Mutating a minibinder against a gammaproteobacterial DNA-binding protein

The surface covered by the binder combined exposed aromatic and methionine side chains with polar and positively charged ones, spread mainly over loops and strands. It belonged to a DNA-binding protein from Gammaproteobacteria, and the binder was a helical miniprotein of 64 residues. All structures and binding effects described here were predicted by computation, not measured in a laboratory.

Target sequence, possibly a single domain: MDHLQAHQYFLNKPEATVSQPFGEGVDVYKVKGKMFATLALGKDMGGENSNIWRINLKCDPDEAQALRDIFSSVLPGYHMNKRLWNTVLLDGSIPQGEIERMIDNSYLLVVKKMPKKAQTSLLYQLH

Starting binder: DEEDIIDRFKKYAISDDLMEDPEAAEEAVEAIKSFSPRSRRRLRRILRRVEDEPGARILLRALQ

Backbone model:
């Protein structure tokens, strides 16, 4: 999955929006005002990662550690709360279906914390 | 460094992280107390762009 595919996959989520709250360089994806992903070029990470696109995804802490153990390109949240977020390098090393599952899970984690009325509306739209 | 911390605080401002992780919220407030006056002014200016976000309100209150 490349960064254009990731961008499209985020925006295909029900009621997903994108903005640049702090200017160019970081795209922030929200559902009903709640952030579920970011997308940026890794230039601030330095070295070989500076030309690799990255996404930040919310993840259950135990699952986050398991994914980091499985995939070398899944990192503790870069410039994020490292307990709540993973960074996923879009370097071609992770199967597209695994990245899609991680995106789906990030979206659902954010939705599950919303008031029940909002959850019900969004979950019906996922079908 | 302070730049890396400011980048993390931008993300705290626009997410629910500080409400979901009270220990992270306490650490962020304490870190602000250690910022130079210049860095506090810069952070305040940045956060005012998103002052309606709940995370930004927490951090802006700590900067008062």
């Amino acid at each position: 999955m490349d960064h254009l595919q990731a961008h499209q996959y985020f925006l295909n989520k029900p009621e997903a929006t994108v903005s640049q709250p702090f200017g160019e360089g970081v795209d922030v994806y929200k559902v009903k005002g709640k952030m579920f992903a970011t997308l940026a070029l890794g230039k601030d990470m330095g070295g070989e990662n500076s030309n690799i696109w990255r996404i930040n995804l919310k993840c259950d802490p135990d699952e986050a550690q398991a994914l980091r153990d499985i995939f070398s390109s899944v990192l503790p949240g870069y410039h994020m709360n490292k307990r709540l977020w993973n960074t996923v390098l879009l370097d071609g090393s992770i199967p597209q279906g695994e990245i899609e599952r991680m995106i789906d899970n990030s979206y659902l984690l954010v939705v599950k914390k919303m008031p029940k009325k909002a959850q019900t509306s969004l979950l019906y739209q996922l079908h | 460094d302070e730049e890396d911390i400011i980048d993390r605080f931008k993300k705290y401002a626009i997410s629910d992280d500080l409400m979901e992780d009270p220990e992270a919220a306490e650490e962020a407030v304490e870190a602000i107390k250690s910022f130079s006056p210049r860095s506090r002014r810069r952070l305040r200016r940045i956060l005012r762009r998103v002052e309606d976000e709940p995370g930004a309100r927490i951090l802006l209150r700590a900067l008062q």

Each trial mutated the template, meaning the best design so far, and was compared with it.

Trial 1 made D21E+E30A. The binder's loop residue D21 hydrogen-bonded to target N81 and formed a salt bridge with target R83, while E30 in helix 3 had no steady contact. Predicted binding fell sharply. E21 kept both interactions and reached target L84, but binder R8 and Y12 lost contact with target M80 and N81, respectively. The longer side chain may have displaced helix 1.

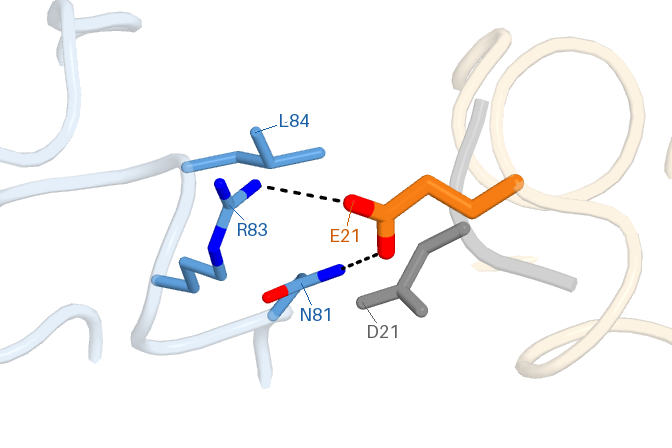
D21E beside target N81, R83 and L84, with the old side chain gray, the new one orange and target residues blue. These views use one predicted model apiece and draw its polar contacts as dashes; only those that persist from model to model count as bonds in the text.

Trial 2 made D21E alone, again lengthening the partner of target N81 and R83. The binder was predicted to hold far more loosely than the template. E21 made the same contacts as before, and binder R8 again left target M80. One extra methylene thus sufficed for a large loss, suggesting that spacing mattered even with charge preserved.

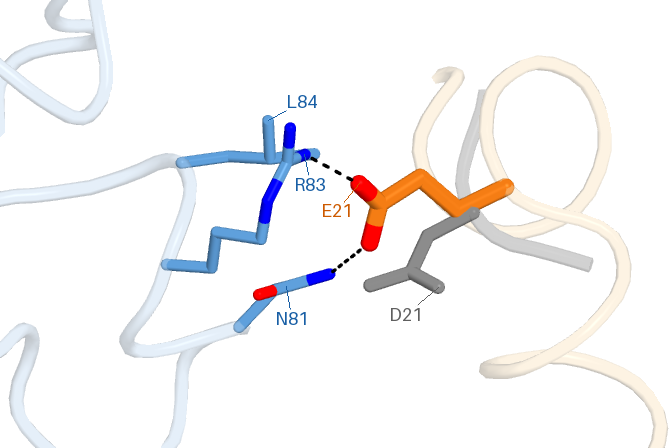
D21E with target N81, R83 and L84.

Trial 3 introduced D17W in helix 2, where the aspartate lay against target N81, L84 and W85 and hydrogen-bonded to W85. The prediction classed this mutant as strongly affinity-reducing. No reliable bound arrangement emerged. The bulky indole probably could not replace a small hydrogen-bond acceptor.

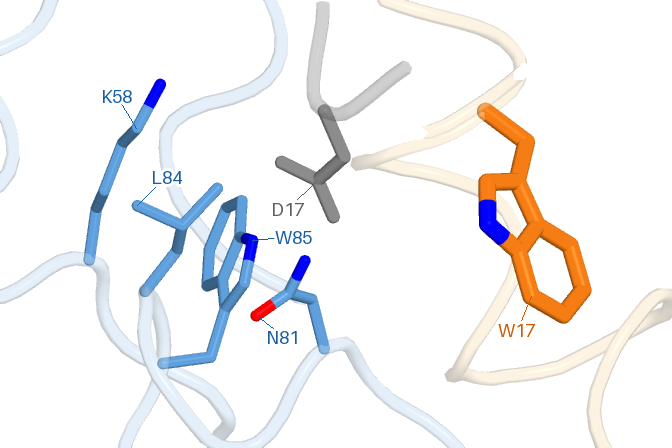
D17W laid onto the earlier design's pose, with target K58, N81, L84 and W85.

Trial 4 made A24P in helix 3, at an alanine that only grazed target N81. Computed binding went down. Proline also grazed N81, and binder D21 gained packing against target N81 and L84, but binder R8 and Y12 parted from target M80 and N81. Proline's constrained backbone may have altered how the binder sat.

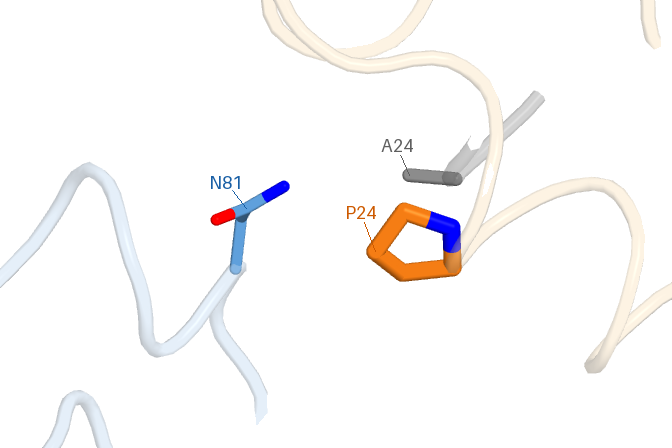
A24P beside target N81.

Trial 5 tested D21Q, placing a neutral amide where aspartate bonded to target N81 and R83. The modelled hold was far looser than the template's, and the binder could not be placed with confidence. Glutamine shares glutamate's extra length and cannot form the salt bridge, so both features may have contributed.

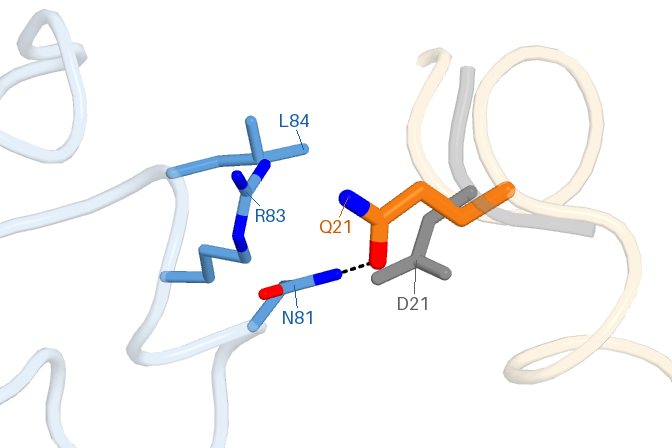
D21Q with target N81, R83 and L84.

Trial 6 combined D4E+R49K. In helix 1, D4 rested against target H79, and in helix 4, R49 lay on target F22. The pair was predicted to enhance affinity and became the template. E4 still met H79, whereas K49 left F22 and only brushed target P21. These contacts did not explain the gain, and this trial could credit neither mutation separately.

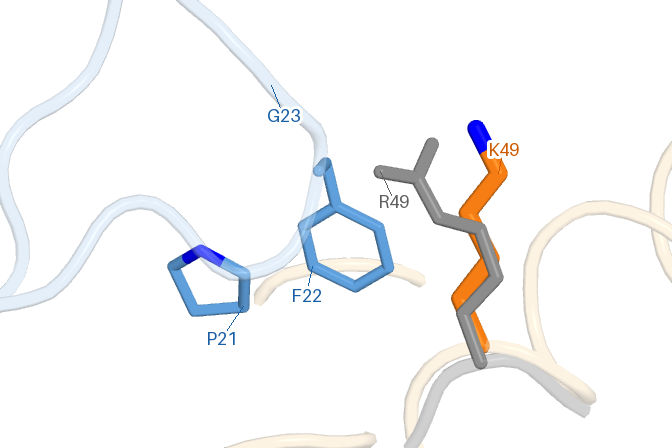
R49K near target P21, F22 and G23.

Trial 7 applied A24P to the new template, whose alanine still skimmed target N81. The computed call was weaker binding. Proline kept that marginal contact and binder D21 reached target L84, but binder R8 lost target M80 and binder I14 lost target P21. The repeated loss again suggested an indirect backbone effect.

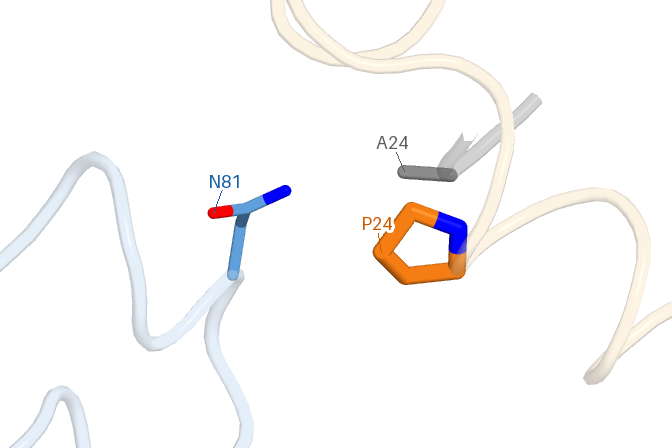
A24P and target N81.

Trial 8 made R8M+E20N. R8 in helix 1 lay against target H79 and M80, while E20 in helix 2 formed a salt bridge with target K58 and touched K113. The binder was expected to hold far more loosely than the template. Its position was too uncertain to assign contacts. Removing the salt bridge was a plausible cause, although the two mutations were not separated.

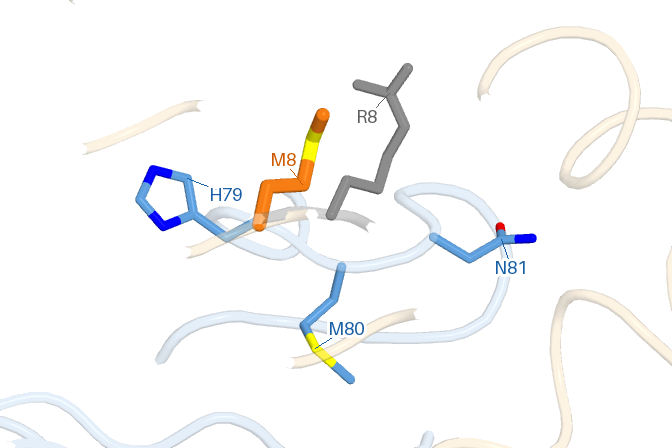
R8M with target H79, M80 and N81.

Trial 9 introduced E53M in a binder loop, where glutamate formed a salt bridge with target K30. The mutant was classed as strongly reducing predicted affinity. No dependable pose was found, suggesting that the charge pair had helped anchor this part of the binder.

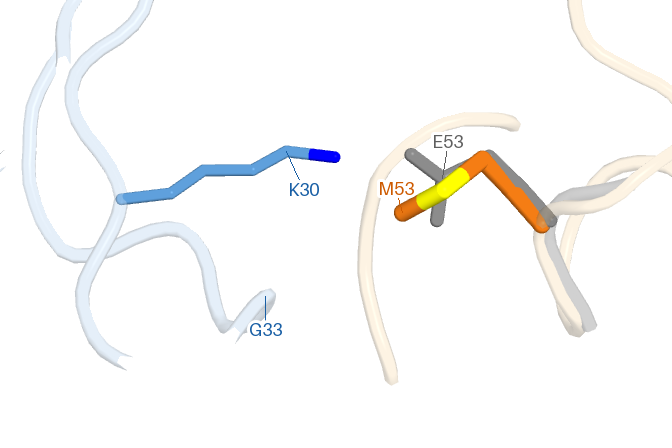
E53M laid onto the earlier design's pose, with target K30 and G33.

Trial 10 made K11M in helix 1, where lysine leaned on target M80. Predicted binding rose, and the mutation was carried forward. M11 kept the M80 contact and also reached target F22. A flexible, uncharged side chain probably suited these hydrophobic neighbors, linking them without the cost of partly burying a charge.

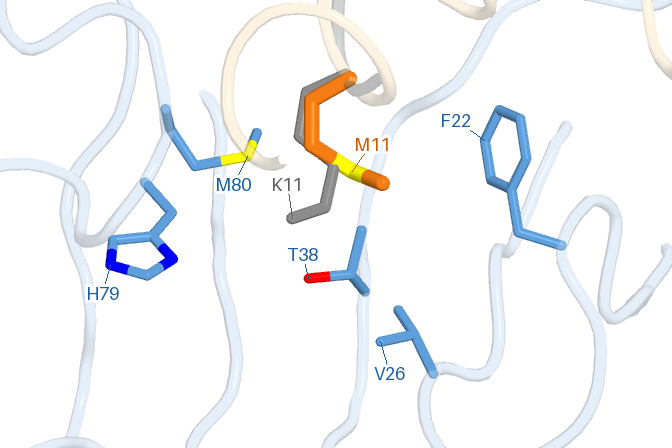
K11M among target F22, V26, T38, H79 and M80.

Trial 11 tested D17F, replacing the aspartate that touched target N81 and L84 and hydrogen-bonded to W85. The modelled binder held far more loosely than the template. F17 retained only N81. Binder M11 gained target M35, but binder D7 lost a hydrogen bond to target H79, and binder R8 left target M80. As with tryptophan, an aromatic ring seemed a poor substitute for a compact polar group.

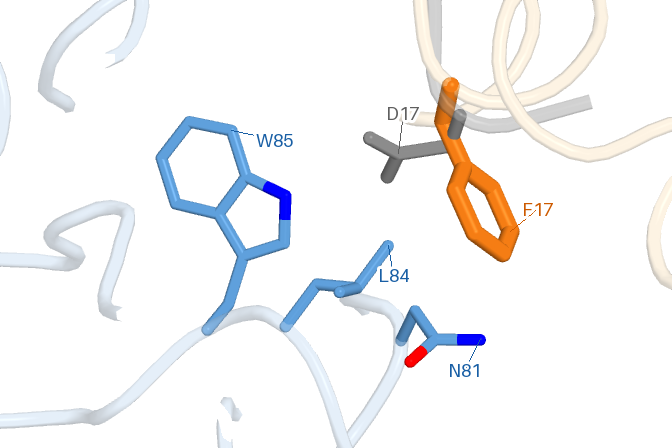
D17F with target N81, L84 and W85.

Trial 12 made E53W at the loop glutamate paired with target K30. The prediction marked it as strongly affinity-reducing. Tryptophan lay against K30 but could not form the salt bridge. Together with the methionine result, this suggested that nonpolar contact could not replace the negative charge.

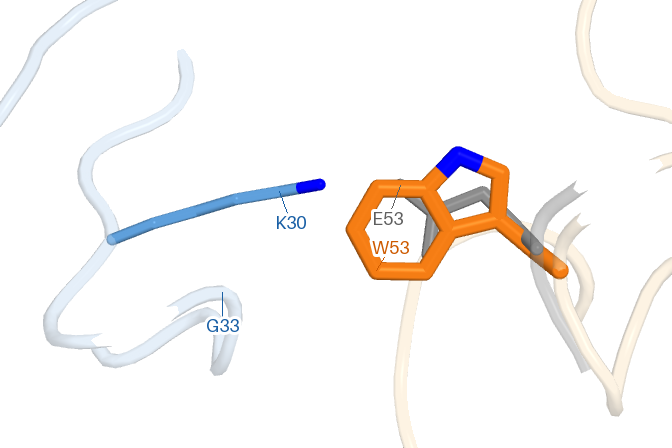
E53W near target K30 and G33.

Trial 13 made K49R, restoring the original helix 4 residue where lysine just brushed target P21. Computed binding was about flat, and the template kept lysine. Arginine regained target F22, so that contact apparently added little. This hinted that D4E had supplied the gain in trial 6, although the template had since acquired M11.

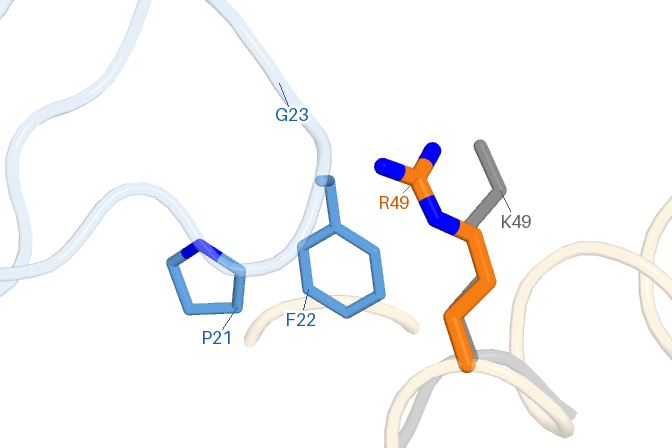
K49R near target P21, F22 and G23.

Trial 14 introduced K10W in helix 1, where lysine rested on target F22. The predicted hold was far looser than the template's. W10 still met F22, but the binder shifted. Its Y12 gained target H79 and M80 and its D17 paired with target K58, while its E4 lost packing with H79 and its D7 lost the hydrogen bond there. Accommodating the large ring probably forced a less favorable fit.

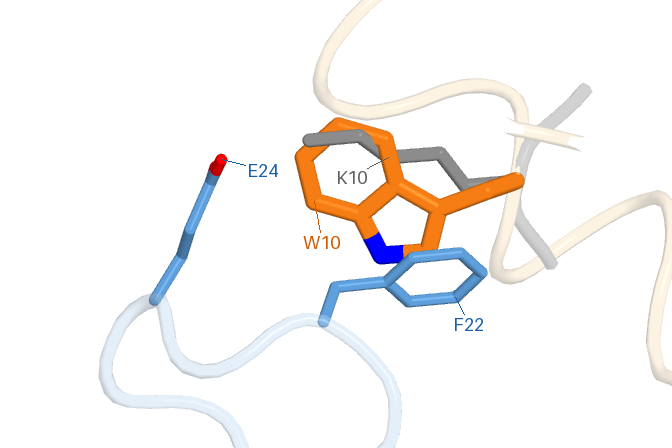
K10W beside target F22 and E24.

Trial 15 made D7E in helix 1. The aspartate touched and hydrogen-bonded to target H79 but sat near the like charge of target D44. This mutant was predicted to enhance affinity and became the template. E7 stayed against H79 without the hydrogen bond and was no longer close to D44, while binder E4 left H79. Relief of charge repulsion probably outweighed the lost contacts.

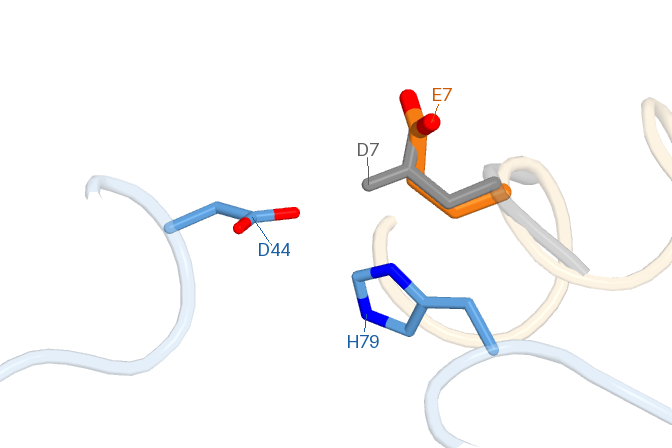
D7E with target D44 and H79.

Trial 16 combined R8K+D16R. Binder R8 contacted target H79 and M80, and D16 in helix 2 formed a salt bridge with target K34. Predicted binding was essentially unchanged, and neither mutation was kept. K8 retained only H79, R16 touched K34 without a salt bridge, and binder E4 gained packing and a hydrogen bond with H79. Either the lost contacts mattered little or the new ones compensated.

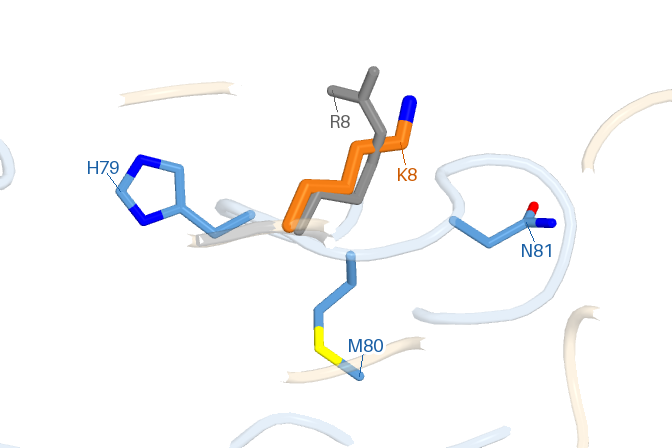
R8K with target H79, M80 and N81.

Trial 17 made M11N+A24G. Binder M11 spanned target F22 and M80, and A24 in helix 3 lightly touched target N81. The binder was expected to hold far more loosely than the template. N11 kept M80 and hydrogen-bonded to the backbone of target H79 but lost F22, while G24 made no steady contact. Lost hydrophobic packing, a helix loosened by glycine, or both could have been responsible.

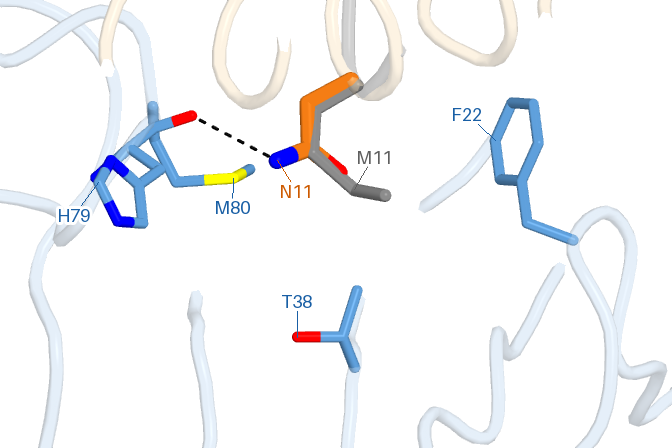
M11N among target F22, T38, H79 and M80.

Trial 18 introduced Y12R in helix 1, where tyrosine lay against target N81. The prediction classed it as strongly affinity-reducing. R12 only grazed target H79. Although binder E4 gained a hydrogen bond to H79, binder R8, M11 and D17 lost target M80, F22 and L84, respectively. The tyrosine ring may have helped seat the surrounding interface.

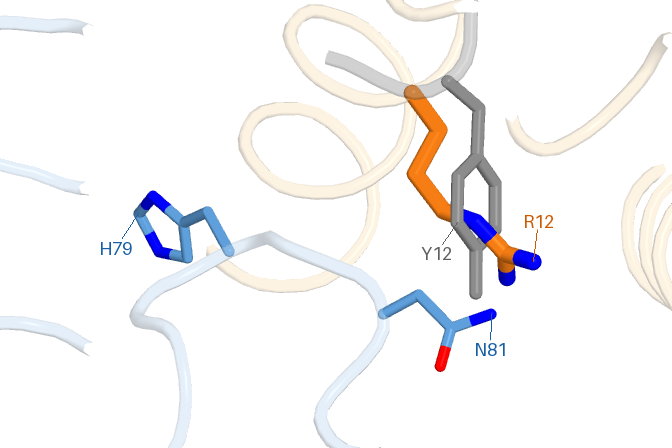
Y12R near target H79 and N81.

The best design overall carried D4E+D7E+K11M+R49K. It was predicted to bind far better than the starting binder, and its interface was modelled with confidence.

Final binder: DEEEIIERFKMYAISDDLMEDPEAAEEAVEAIKSFSPRSRRRLRRILRKVEDEPGARILLRALQ

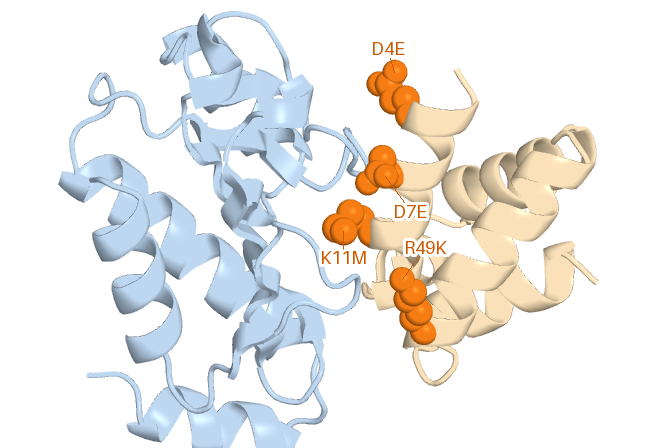
The whole final complex, with the target pale blue, the binder pale orange and side chains that differ from the start as orange spheres.

The predictions favored a binder that covered the target's hydrophobic patch and met nearby polar groups with well-placed acids. Methionine at binder position 11 linked target F22 and M80, while binder K10 and the untested I14, I46 and V50 also covered F22. Tyrosine at position 12 suited target N81. Short aspartates were favored at position 17, facing target W85, and at position 21, facing target N81 and R83. Glutamate was favored at position 53, opposite target K30, and at position 7, where it met target H79 while avoiding D44. Binder E20 paired with target K58, though its contribution was never isolated, and position 49 accepted either lysine or arginine.

The predictions disfavored aromatic residues at binder position 17, tryptophan at 10, arginine at 12, longer side chains at 21, proline at 24 and nonpolar replacements at 53.